The binder covers a patch of the target formed by its C-terminal helix, parts of two neighboring helices and the loops leading into them. The surface is largely nonpolar, with exposed backbone groups along its edges. The target is a DNA-binding ferritin-like protein that protects against oxidative damage.

Target sequence: MSSVIKQLQEIQADSHILYVTFHNYHWNVKGMQFFPVHEMTEKLYDAMSEVFDDTAERILQLGGTPLVTLSEIMAKTTLKEESKNSFDAVAVIGNVVKALEKMLAQWSTLSKLAEEVRDTTTMNMADDKVAEIEKQLWMYKATLA

Starting design, a 63-residue minibinder: SNMTPEEFAQWFYGAFADDFKELLEEGLSEDEAIEVLAADGGFDTPRLKRKLRDRVLAIYNAR

Modelled complex:
């Protein structure tokens, strides 16, 4: 059970970092394709906001303590912040693919840990996210293939 | 979650096709317009440029 809570905290932390990173892409993508990339990254950061809330509430349901300060989030995150402030459209899509591959691995690990302790609810939550991210990766990778 | 790869690509490259049309109207050749779009969007390899060109022309010519 504590391994499930620790994995949920890692995903919670990384979702907040990606919320910020995807806002950076949303504001700072350059070029003629600003508006379509602006719209795409908005949907992505909204999804990260939902992950942040969902993982925190699942931790509470399991009797754990979610991360509630920026210091705690930074201590638990596996991601580096994005400090560049200019991106072209291909760079944004490529960076989103890399971020989603990381999240896919984290949710897959959560599913395995939850299964080991017979936490079927967390396992189903993780499996749903795996399917969602696999579909997104299929879509984004095909665009640049 | 709500788009197929083809639907997303059509939306994404469709926006480039709109800009392609505008560049032609400004007097650029087809090749010049594709080079402008490639540099602007970060299509920095021959493969990416071919992908951009093929998708943009397919959409533009279908309209």
């Amino acid at each position: 059970m504590s391994s499930v809570i620790k994995q949920l905290q890692e995903i919670q932390a990384d979702s907040h970092i990606l919320y910020v990173t995807f806002h950076n892409y949303h504001w700072n993508v350059k070029g003629m394709q600003f508006f379509p990339v602006h719209e795409m990254t908005e949907k992505l950061y909204d999804a990260m906001s939902e992950v942040f809330d969902d993982t925190a509430e699942r931790i509470l349901q399991l009797g754990g303590t979610p991360l509630v300060t920026l210091s705690e989030i930074m201590a638990k995150t596996t991601l580096k912040e994005e400090s560049k402030n200019s991106f072209d459209a291909v760079a944004v899509i490529g960076n989103v693919v890399k971020a989603l591959e990381k999240m896919l691995a984290q949710w897959s690990t959560l599913s395995k840990l939850a299964e080991e302790v017979r936490d079927t609810t967390t396992m189903n939550m993780a499996d749903d996210k795996v399917a969602e991210i696999e579909k997104q990766l299929w879509m984004y990778k095909a665009t640049l293939a | 979650s709500n788009m197929t790869p083809e639907e997303f690509a059509q939306w994404f490259y469709g926006a480039f096709a709109d800009d392609f049309k505008e560049l032609l109207e400004e007097g650029l050749s087809e090749d010049e317009a594709i080079e402008v779009l490639a540099a602007d969007g970060g299509f920095d390899t021959p493969r990416l440029k071919r992908k951009l060109r093929d998708r943009v022309l397919a959409i533009y010519n279908a309209r």

All structures and binding effects here are predictions, made by evaluating modelled interfaces rather than by measurement.

At the start, binder helix 1 lays P5, F8, W11, F12, Y13 and F16 across the patch, and its D19 hydrogen-bonds to target Q33. From helix 2, binder D40 bonds to the backbone of target M32, and binder G41 to that of target A89 and V90. Binder R47 and K51, in helix 3, reach the target's C-terminus.

## Variant 1: W11→D and F16→Q

Think of W11→D with F16→Q as a predicted downgrade to binding. In helix 1, W11 rests against target P36, which the short, charged D11 hardly reaches. Q16 adds a hydrogen bond to target Q33, while binder A15 and D19 lose theirs. Uncovering the proline is a plausible cost, but the two substitutions are not separated. The starting design stays.

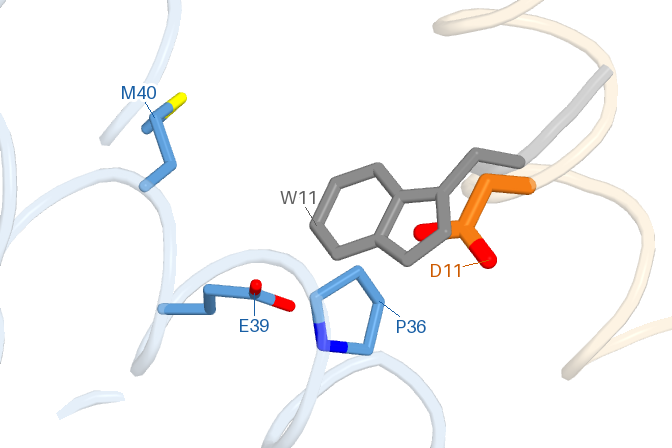
W11→D beside target P36, E39 and M40, with the old side chain gray, the new one orange and target residues blue. Each close-up shows one of several predicted models, with close polar atoms joined by dashes; some don't hold up in repeat predictions, and the text doesn't count them.

## Variant 2: F16→L and K51→V

In the F16→L, K51→V variant, the binder's predicted hold on the target is stronger. L16 keeps the contact with target Q33 using a smaller side chain. In helix 3, V51 trades lysine's hydrogen bonds to the backbone of target A142 and A145 for nonpolar contact with A145, and binder R55 takes over the bond to A142. Binder W11 also reaches target E39. Either substitution could account for the gain, and both carry forward in the best design so far.

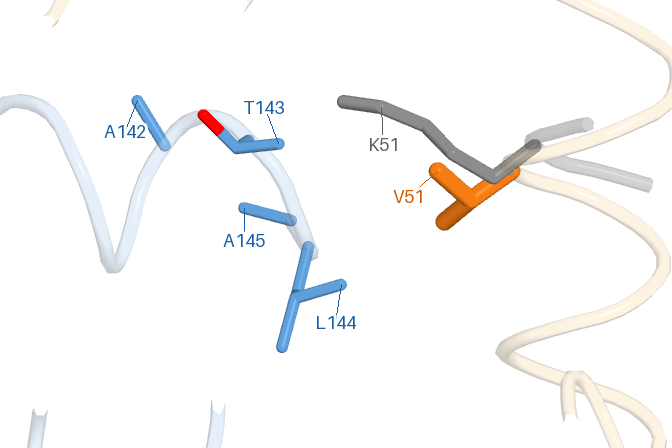
K51→V beside target A142, T143, L144 and A145.

## Variant 3: L16→Y

Logged L16→Y. Predicted affinity for the target: worsened. Tyrosine lies against target Q33 as leucine does, and its hydroxyl finds no partner on the target. Farther off, binder F8 gains target M139 and binder R55 loses a bond to target A145. The ring may be too bulky here, though the local contacts do not show it. L16 stays.

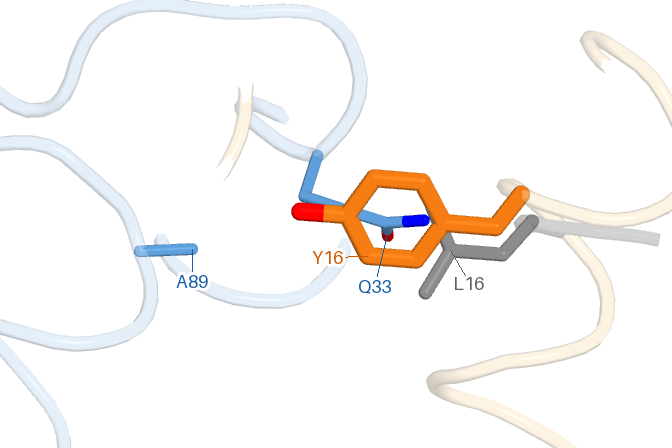
L16→Y beside target Q33 and A89.

## Variant 4: D40→N

Think of D40→N as a large downgrade to predicted binding. D40 fits against target G31 and M32 and hydrogen-bonds to the M32 backbone, whereas N40 only grazes target F34 and D88. The side chains are nearly the same size, which suggests that this loop needs the carboxylate, a strong acceptor for backbone NH groups. D40 is retained.

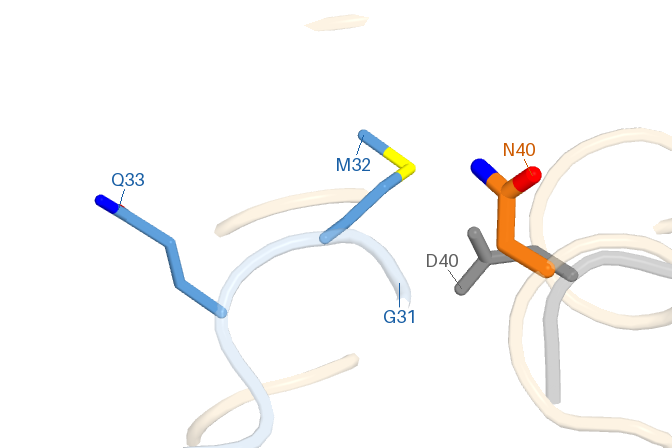
D40→N beside target G31, M32 and Q33.

## Variant 5: A9→I and A15→Y

In the A9→I, A15→Y variant, the binder's modelled hold on the target is about the same. Both helix 1 alanines are marginal to the interface, and their replacements reach farther: I9 to target A142, Y15 to target P36. Meanwhile binder F12 leaves target A89, and binder Y13 loses its packing against target T143. Gains at the rim may be offset by losses near the center. Neither substitution is kept.

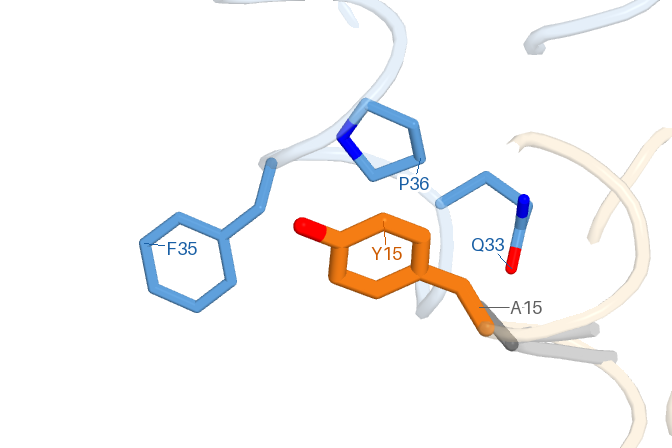
A15→Y beside target Q33, F35 and P36.

## Variant 6: D40→T

Logged D40→T. Computed affinity for the target: much worsened. Threonine gives up the fit against target G31 and M32, including the backbone hydrogen bond, and merely brushes Q33, F34 and D88. A neutral, branched side chain appears no more able than asparagine to replace the carboxylate. D40 stays.

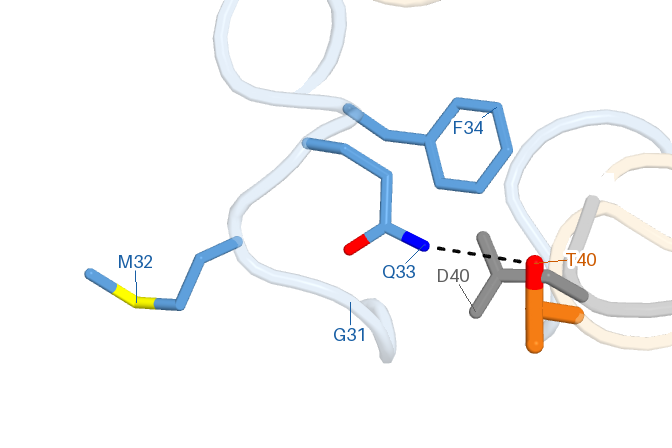
D40→T beside target G31, M32, Q33 and F34.

## Variant 7: Y13→K

Think of Y13→K as a severe downgrade to expected binding. In helix 1, Y13 both leans on target T143 and hydrogen-bonds to its backbone. With lysine, no reliable bound arrangement emerges, so there are no new contacts to read. A flexible, charged chain probably cannot stand in for a rigid ring tipped with a hydroxyl. Y13 remains.

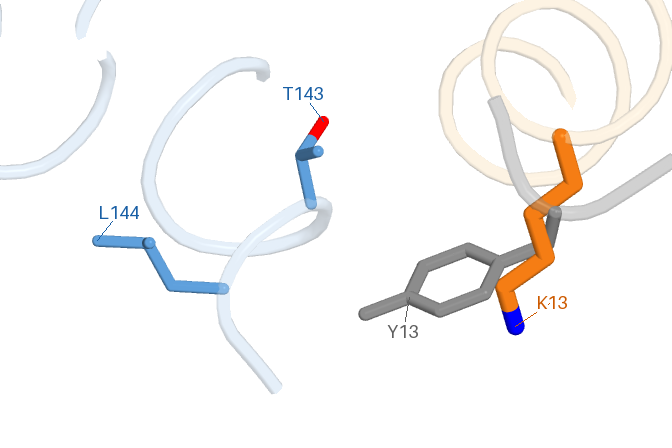
Y13→K beside target T143 and L144.

## Variant 8: R55→E

In the R55→E variant, the binder's predicted hold on the target is weaker. R55 donates hydrogen bonds from helix 3 to the backbone of target A142 and A145, while E55 makes no lasting contact. Glutamate cannot donate to those oxygens, and the negative character of a helix's C-terminal end may repel it. R55 is kept.

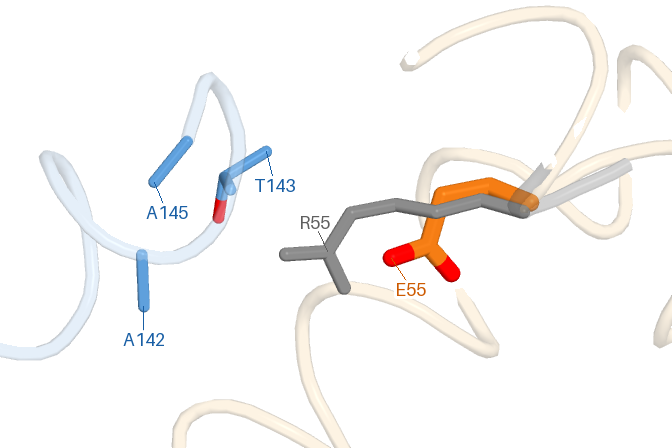
R55→E beside target A142, T143 and A145.

## Variant 9: A15→G and G41→R

Logged A15→G with G41→R. Predicted affinity for the target: sharply worsened. R41 preserves the backbone bonds to target A89 and V90 and adds contact with target F34, but binder F12 and L16 shift from target Q33 to F34. G15 loses alanine's faint touch on Q33. Arginine may crowd the target loop, and glycine may loosen helix 1; their shares are unresolved. Both are dropped.

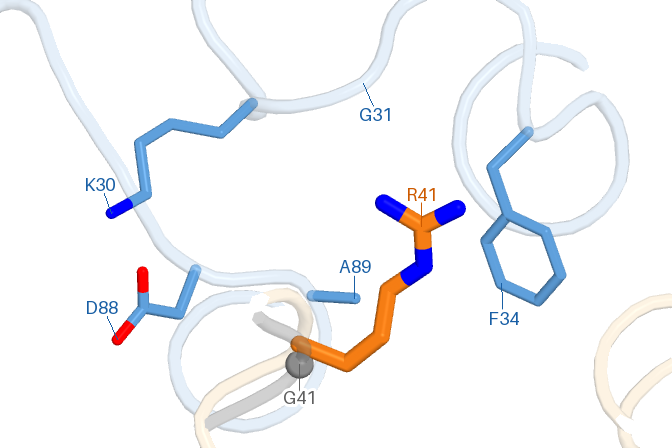
G41→R beside target K30, G31, F34, D88 and A89.

## Variant 10: D44→T and L48→R

Think of D44→T with L48→R as a major downgrade to modelled binding. Loop position 44 has no persistent target contact with either residue. In helix 3, L48 skims target V90 and L144, whereas R48 presses on V90, and binder F12 loses target A89. A charge beside nonpolar surface could be costly, as could a disturbed binder loop, but the contacts do not settle it. Neither substitution carries forward.

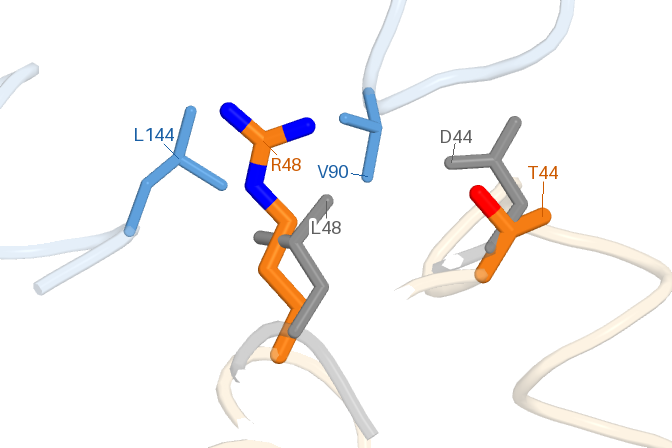
L48→R and D44→T with target V90 and L144.

## Variant 11: Y13→R

In the Y13→R variant, the binder's computed hold on the target is far weaker. The binder can no longer be placed with confidence. Arginine offers a flat group and hydrogen-bond donors, yet it fares like lysine, suggesting that the contact with target T143 depends on tyrosine's shape or neutrality. Y13 stays.

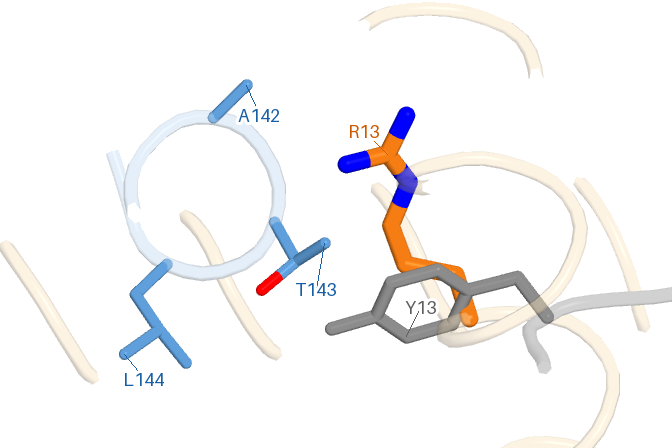
Y13→R beside target A142, T143 and L144.

## Variant 12: L16→R and G41→V

Logged L16→R with G41→V. Expected affinity for the target: greatly worsened. No dependable complex is predicted. Beforehand, L16 touches target Q33, and G41 lies backbone to backbone with target A89 and V90. A branched valine may obstruct that close approach, although the new charge at 16 could also contribute. Both are discarded.

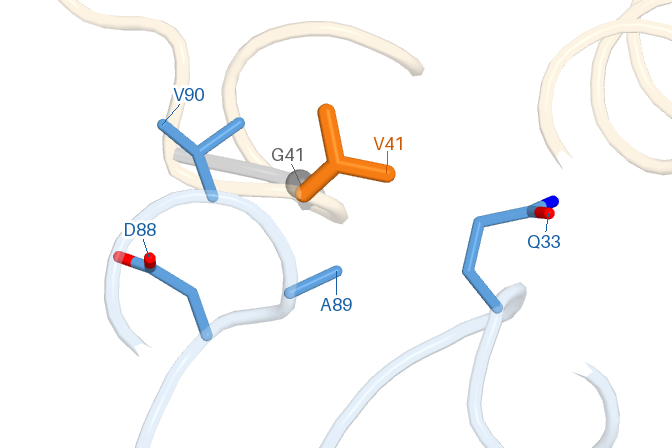
G41→V laid onto the earlier design's pose, beside target Q33, D88, A89 and V90.

## Variant 13: F8→W and R55→I

Think of F8→W with R55→I as a large predicted downgrade to binding. The modelled placement becomes uncertain. In the best design so far, F8 nestles among target P36, V37, M40, I93 and Y140, a pocket that tryptophan may overfill. Isoleucine also cannot supply R55's bonds to target A142 and A145. Either could matter, and neither is kept.

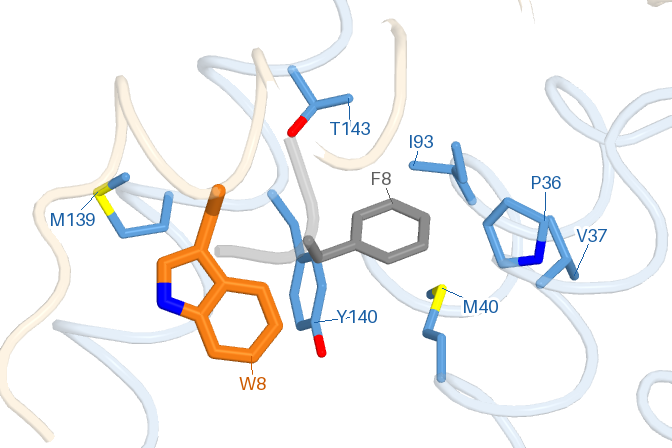
F8→W laid onto the earlier design's pose, among target P36, V37, M40, I93 and Y140.

## Variant 14: L16→F

In the L16→F variant, the binder's predicted hold on the target is weaker. This restores the starting residue while keeping V51, so it shows that leucine itself is favored in this setting. Both residues touch target Q33, and the distant changes match those seen with tyrosine. The contacts offer little explanation, but a compact aliphatic group seems to fit better than a ring. L16 remains.

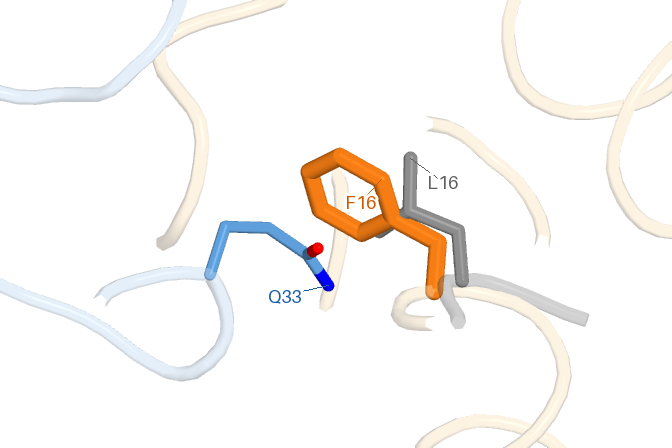
L16→F beside target Q33.

## Variant 15: Y13→Q

Logged Y13→Q. Modelled affinity for the target: much worsened. Once again, replacing the tyrosine that engages target T143 leaves no trustworthy bound structure. Glutamine is neutral, so positive charge alone cannot explain the results at this position. Loss of the ring and its well-placed hydroxyl is the likelier common cause. Y13 is retained.

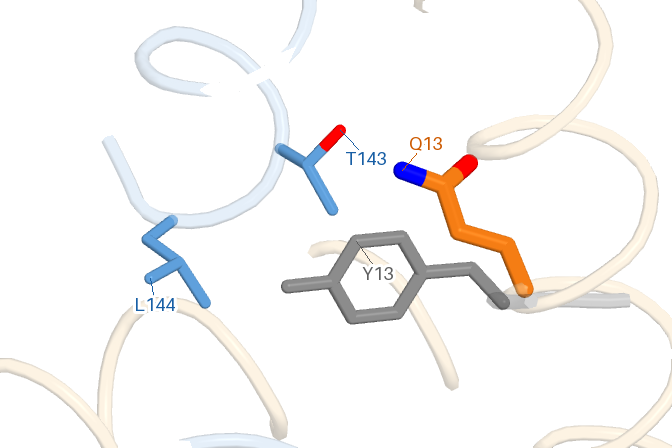
Y13→Q laid onto the earlier design's pose, beside target T143 and L144.

## Variant 16: D40→N and F43→V

Think of D40→N with F43→V as a steep downgrade to computed binding. The binder finds no convincing position on the target. D40→N alone already loses the bond to target M32, and shrinking loop residue F43 may additionally uncover target V90. The valine's own effect is not isolated. Both substitutions are dropped.

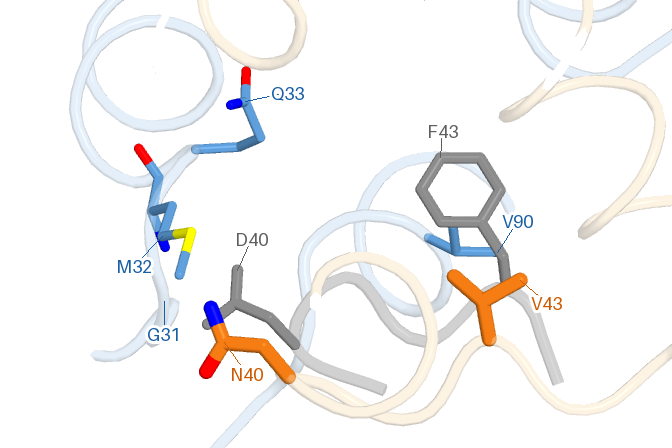
D40→N and F43→V laid onto the earlier design's pose, with target G31, M32, Q33 and V90.

## Variant 17: D19→N

In the D19→N variant, the binder's predicted hold on the target is stronger. In helix 1, N19 stays against target M32 but gives up the hydrogen bond to target Q33, which now bonds to the backbone of binder F12. Binder L16 gains target M32 and binder F8 regains target M139, while binder R55 loses its bond to target A145. Removing a charge beside methionine may let the helix settle more closely on the loop. This becomes the best design so far.

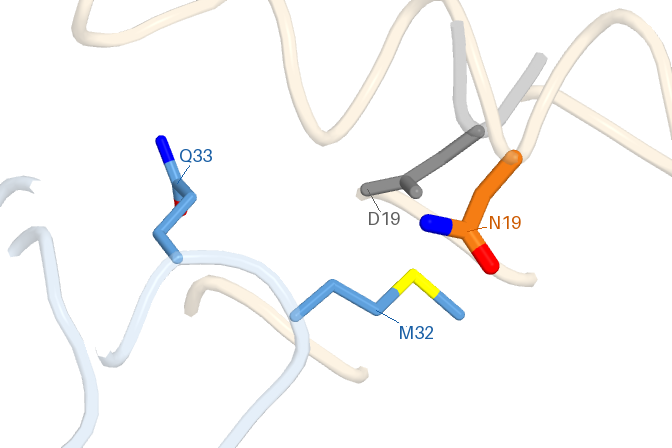
D19→N beside target M32 and Q33.

## Variant 18: F8→Y and D40→E

Logged F8→Y with D40→E. Predicted affinity for the target: greatly worsened. Y8 hydrogen-bonds to the backbone of target P36 but loses target M139 and Y140. E40 leaves target G31 and M32 and only skirts D88, and binder G41 loses its bond to target A89. Glutamate keeps the charge but may be too long for the loop, while the hydroxyl may displace the ring at 8. The effects are not separated, and neither substitution is kept.

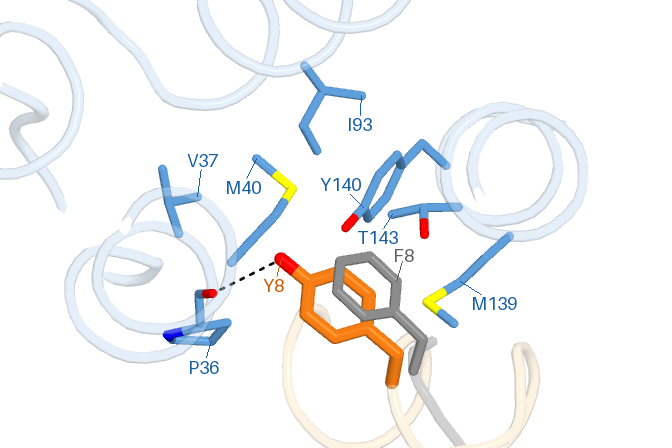
F8→Y among target P36, M40, M139, Y140 and T143.

## Variant 19: W11→F and L16→F

Think of W11→F with L16→F as a downgrade to expected binding. F11 still meets target P36 and E39, and F16 still meets target M32 and Q33, so the contacts do not explain the result. L16→F is unfavorable alone in variant 14 and may suffice here, leaving the effect of the smaller ring at 11 unknown. W11 and L16 stay.

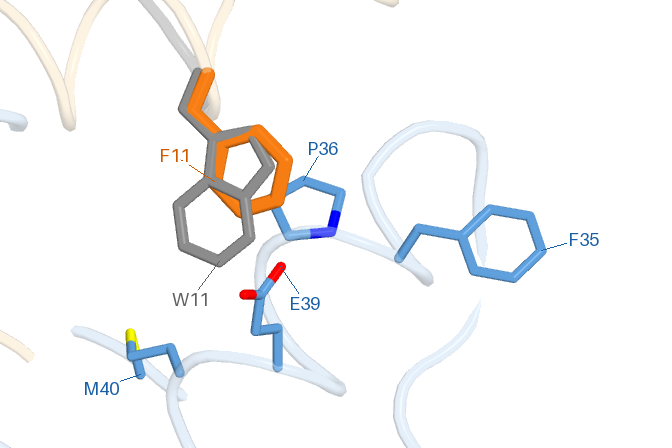
W11→F beside target F35, P36, E39 and M40.

## The resulting design

The best design overall is variant 17, carrying F16→L, D19→N and K51→V. It is predicted to bind far better than the starting design, and its interface is modelled with confidence.

Final sequence: SNMTPEEFAQWFYGALADNFKELLEEGLSEDEAIEVLAADGGFDTPRLKRVLRDRVLAIYNAR

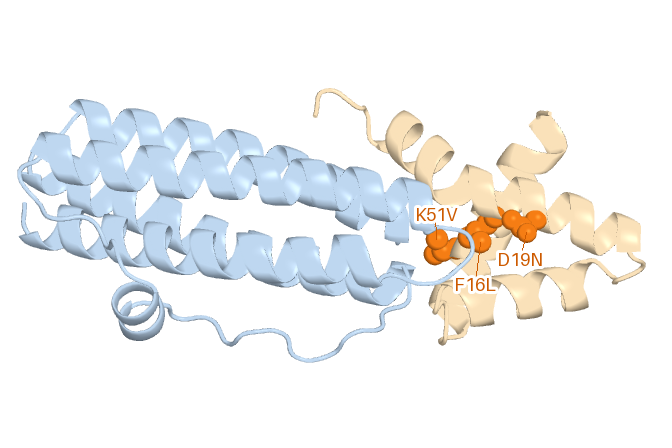
The whole final complex, with the target pale blue, the binder pale orange and the side chains that differ from the start as orange spheres.

## What this target wants

The predictions favor an aromatic face on binder helix 1, fixed at its edges by hydrogen bonds to the target's backbone. Binder F8 lies against target M40, M139, Y140 and T143, binder F12 against target Q33, A89, I93 and T143, and binder W11 over target P36 and E39. The clearest requirements are tyrosine at binder position 13, for target T143, and aspartate at 40, for the target's G31 and M32 loop. Every single substitution tried at either is predicted to be far worse. Phenylalanine at 8 and glycine at 41 also look worth preserving, though that evidence comes from paired substitutions.

Around this core, the predictions favor leucine at 16 and neutral asparagine at 19, beside target M32 and Q33, and a donor such as arginine at 55 for the end of the target's last helix. Valine at 51 sits against target L144 and A145, but its separate benefit is unestablished.

The predictions argue against aromatic rings at 16, an acid at 55 and, less certainly, added bulk at 8 or 41 or new charges at 11 or 48. An extra contact is not enough to justify a substitution: larger side chains at 9 and 15 leave predicted binding about the same, while D19→N improves it despite surrendering its own hydrogen bond.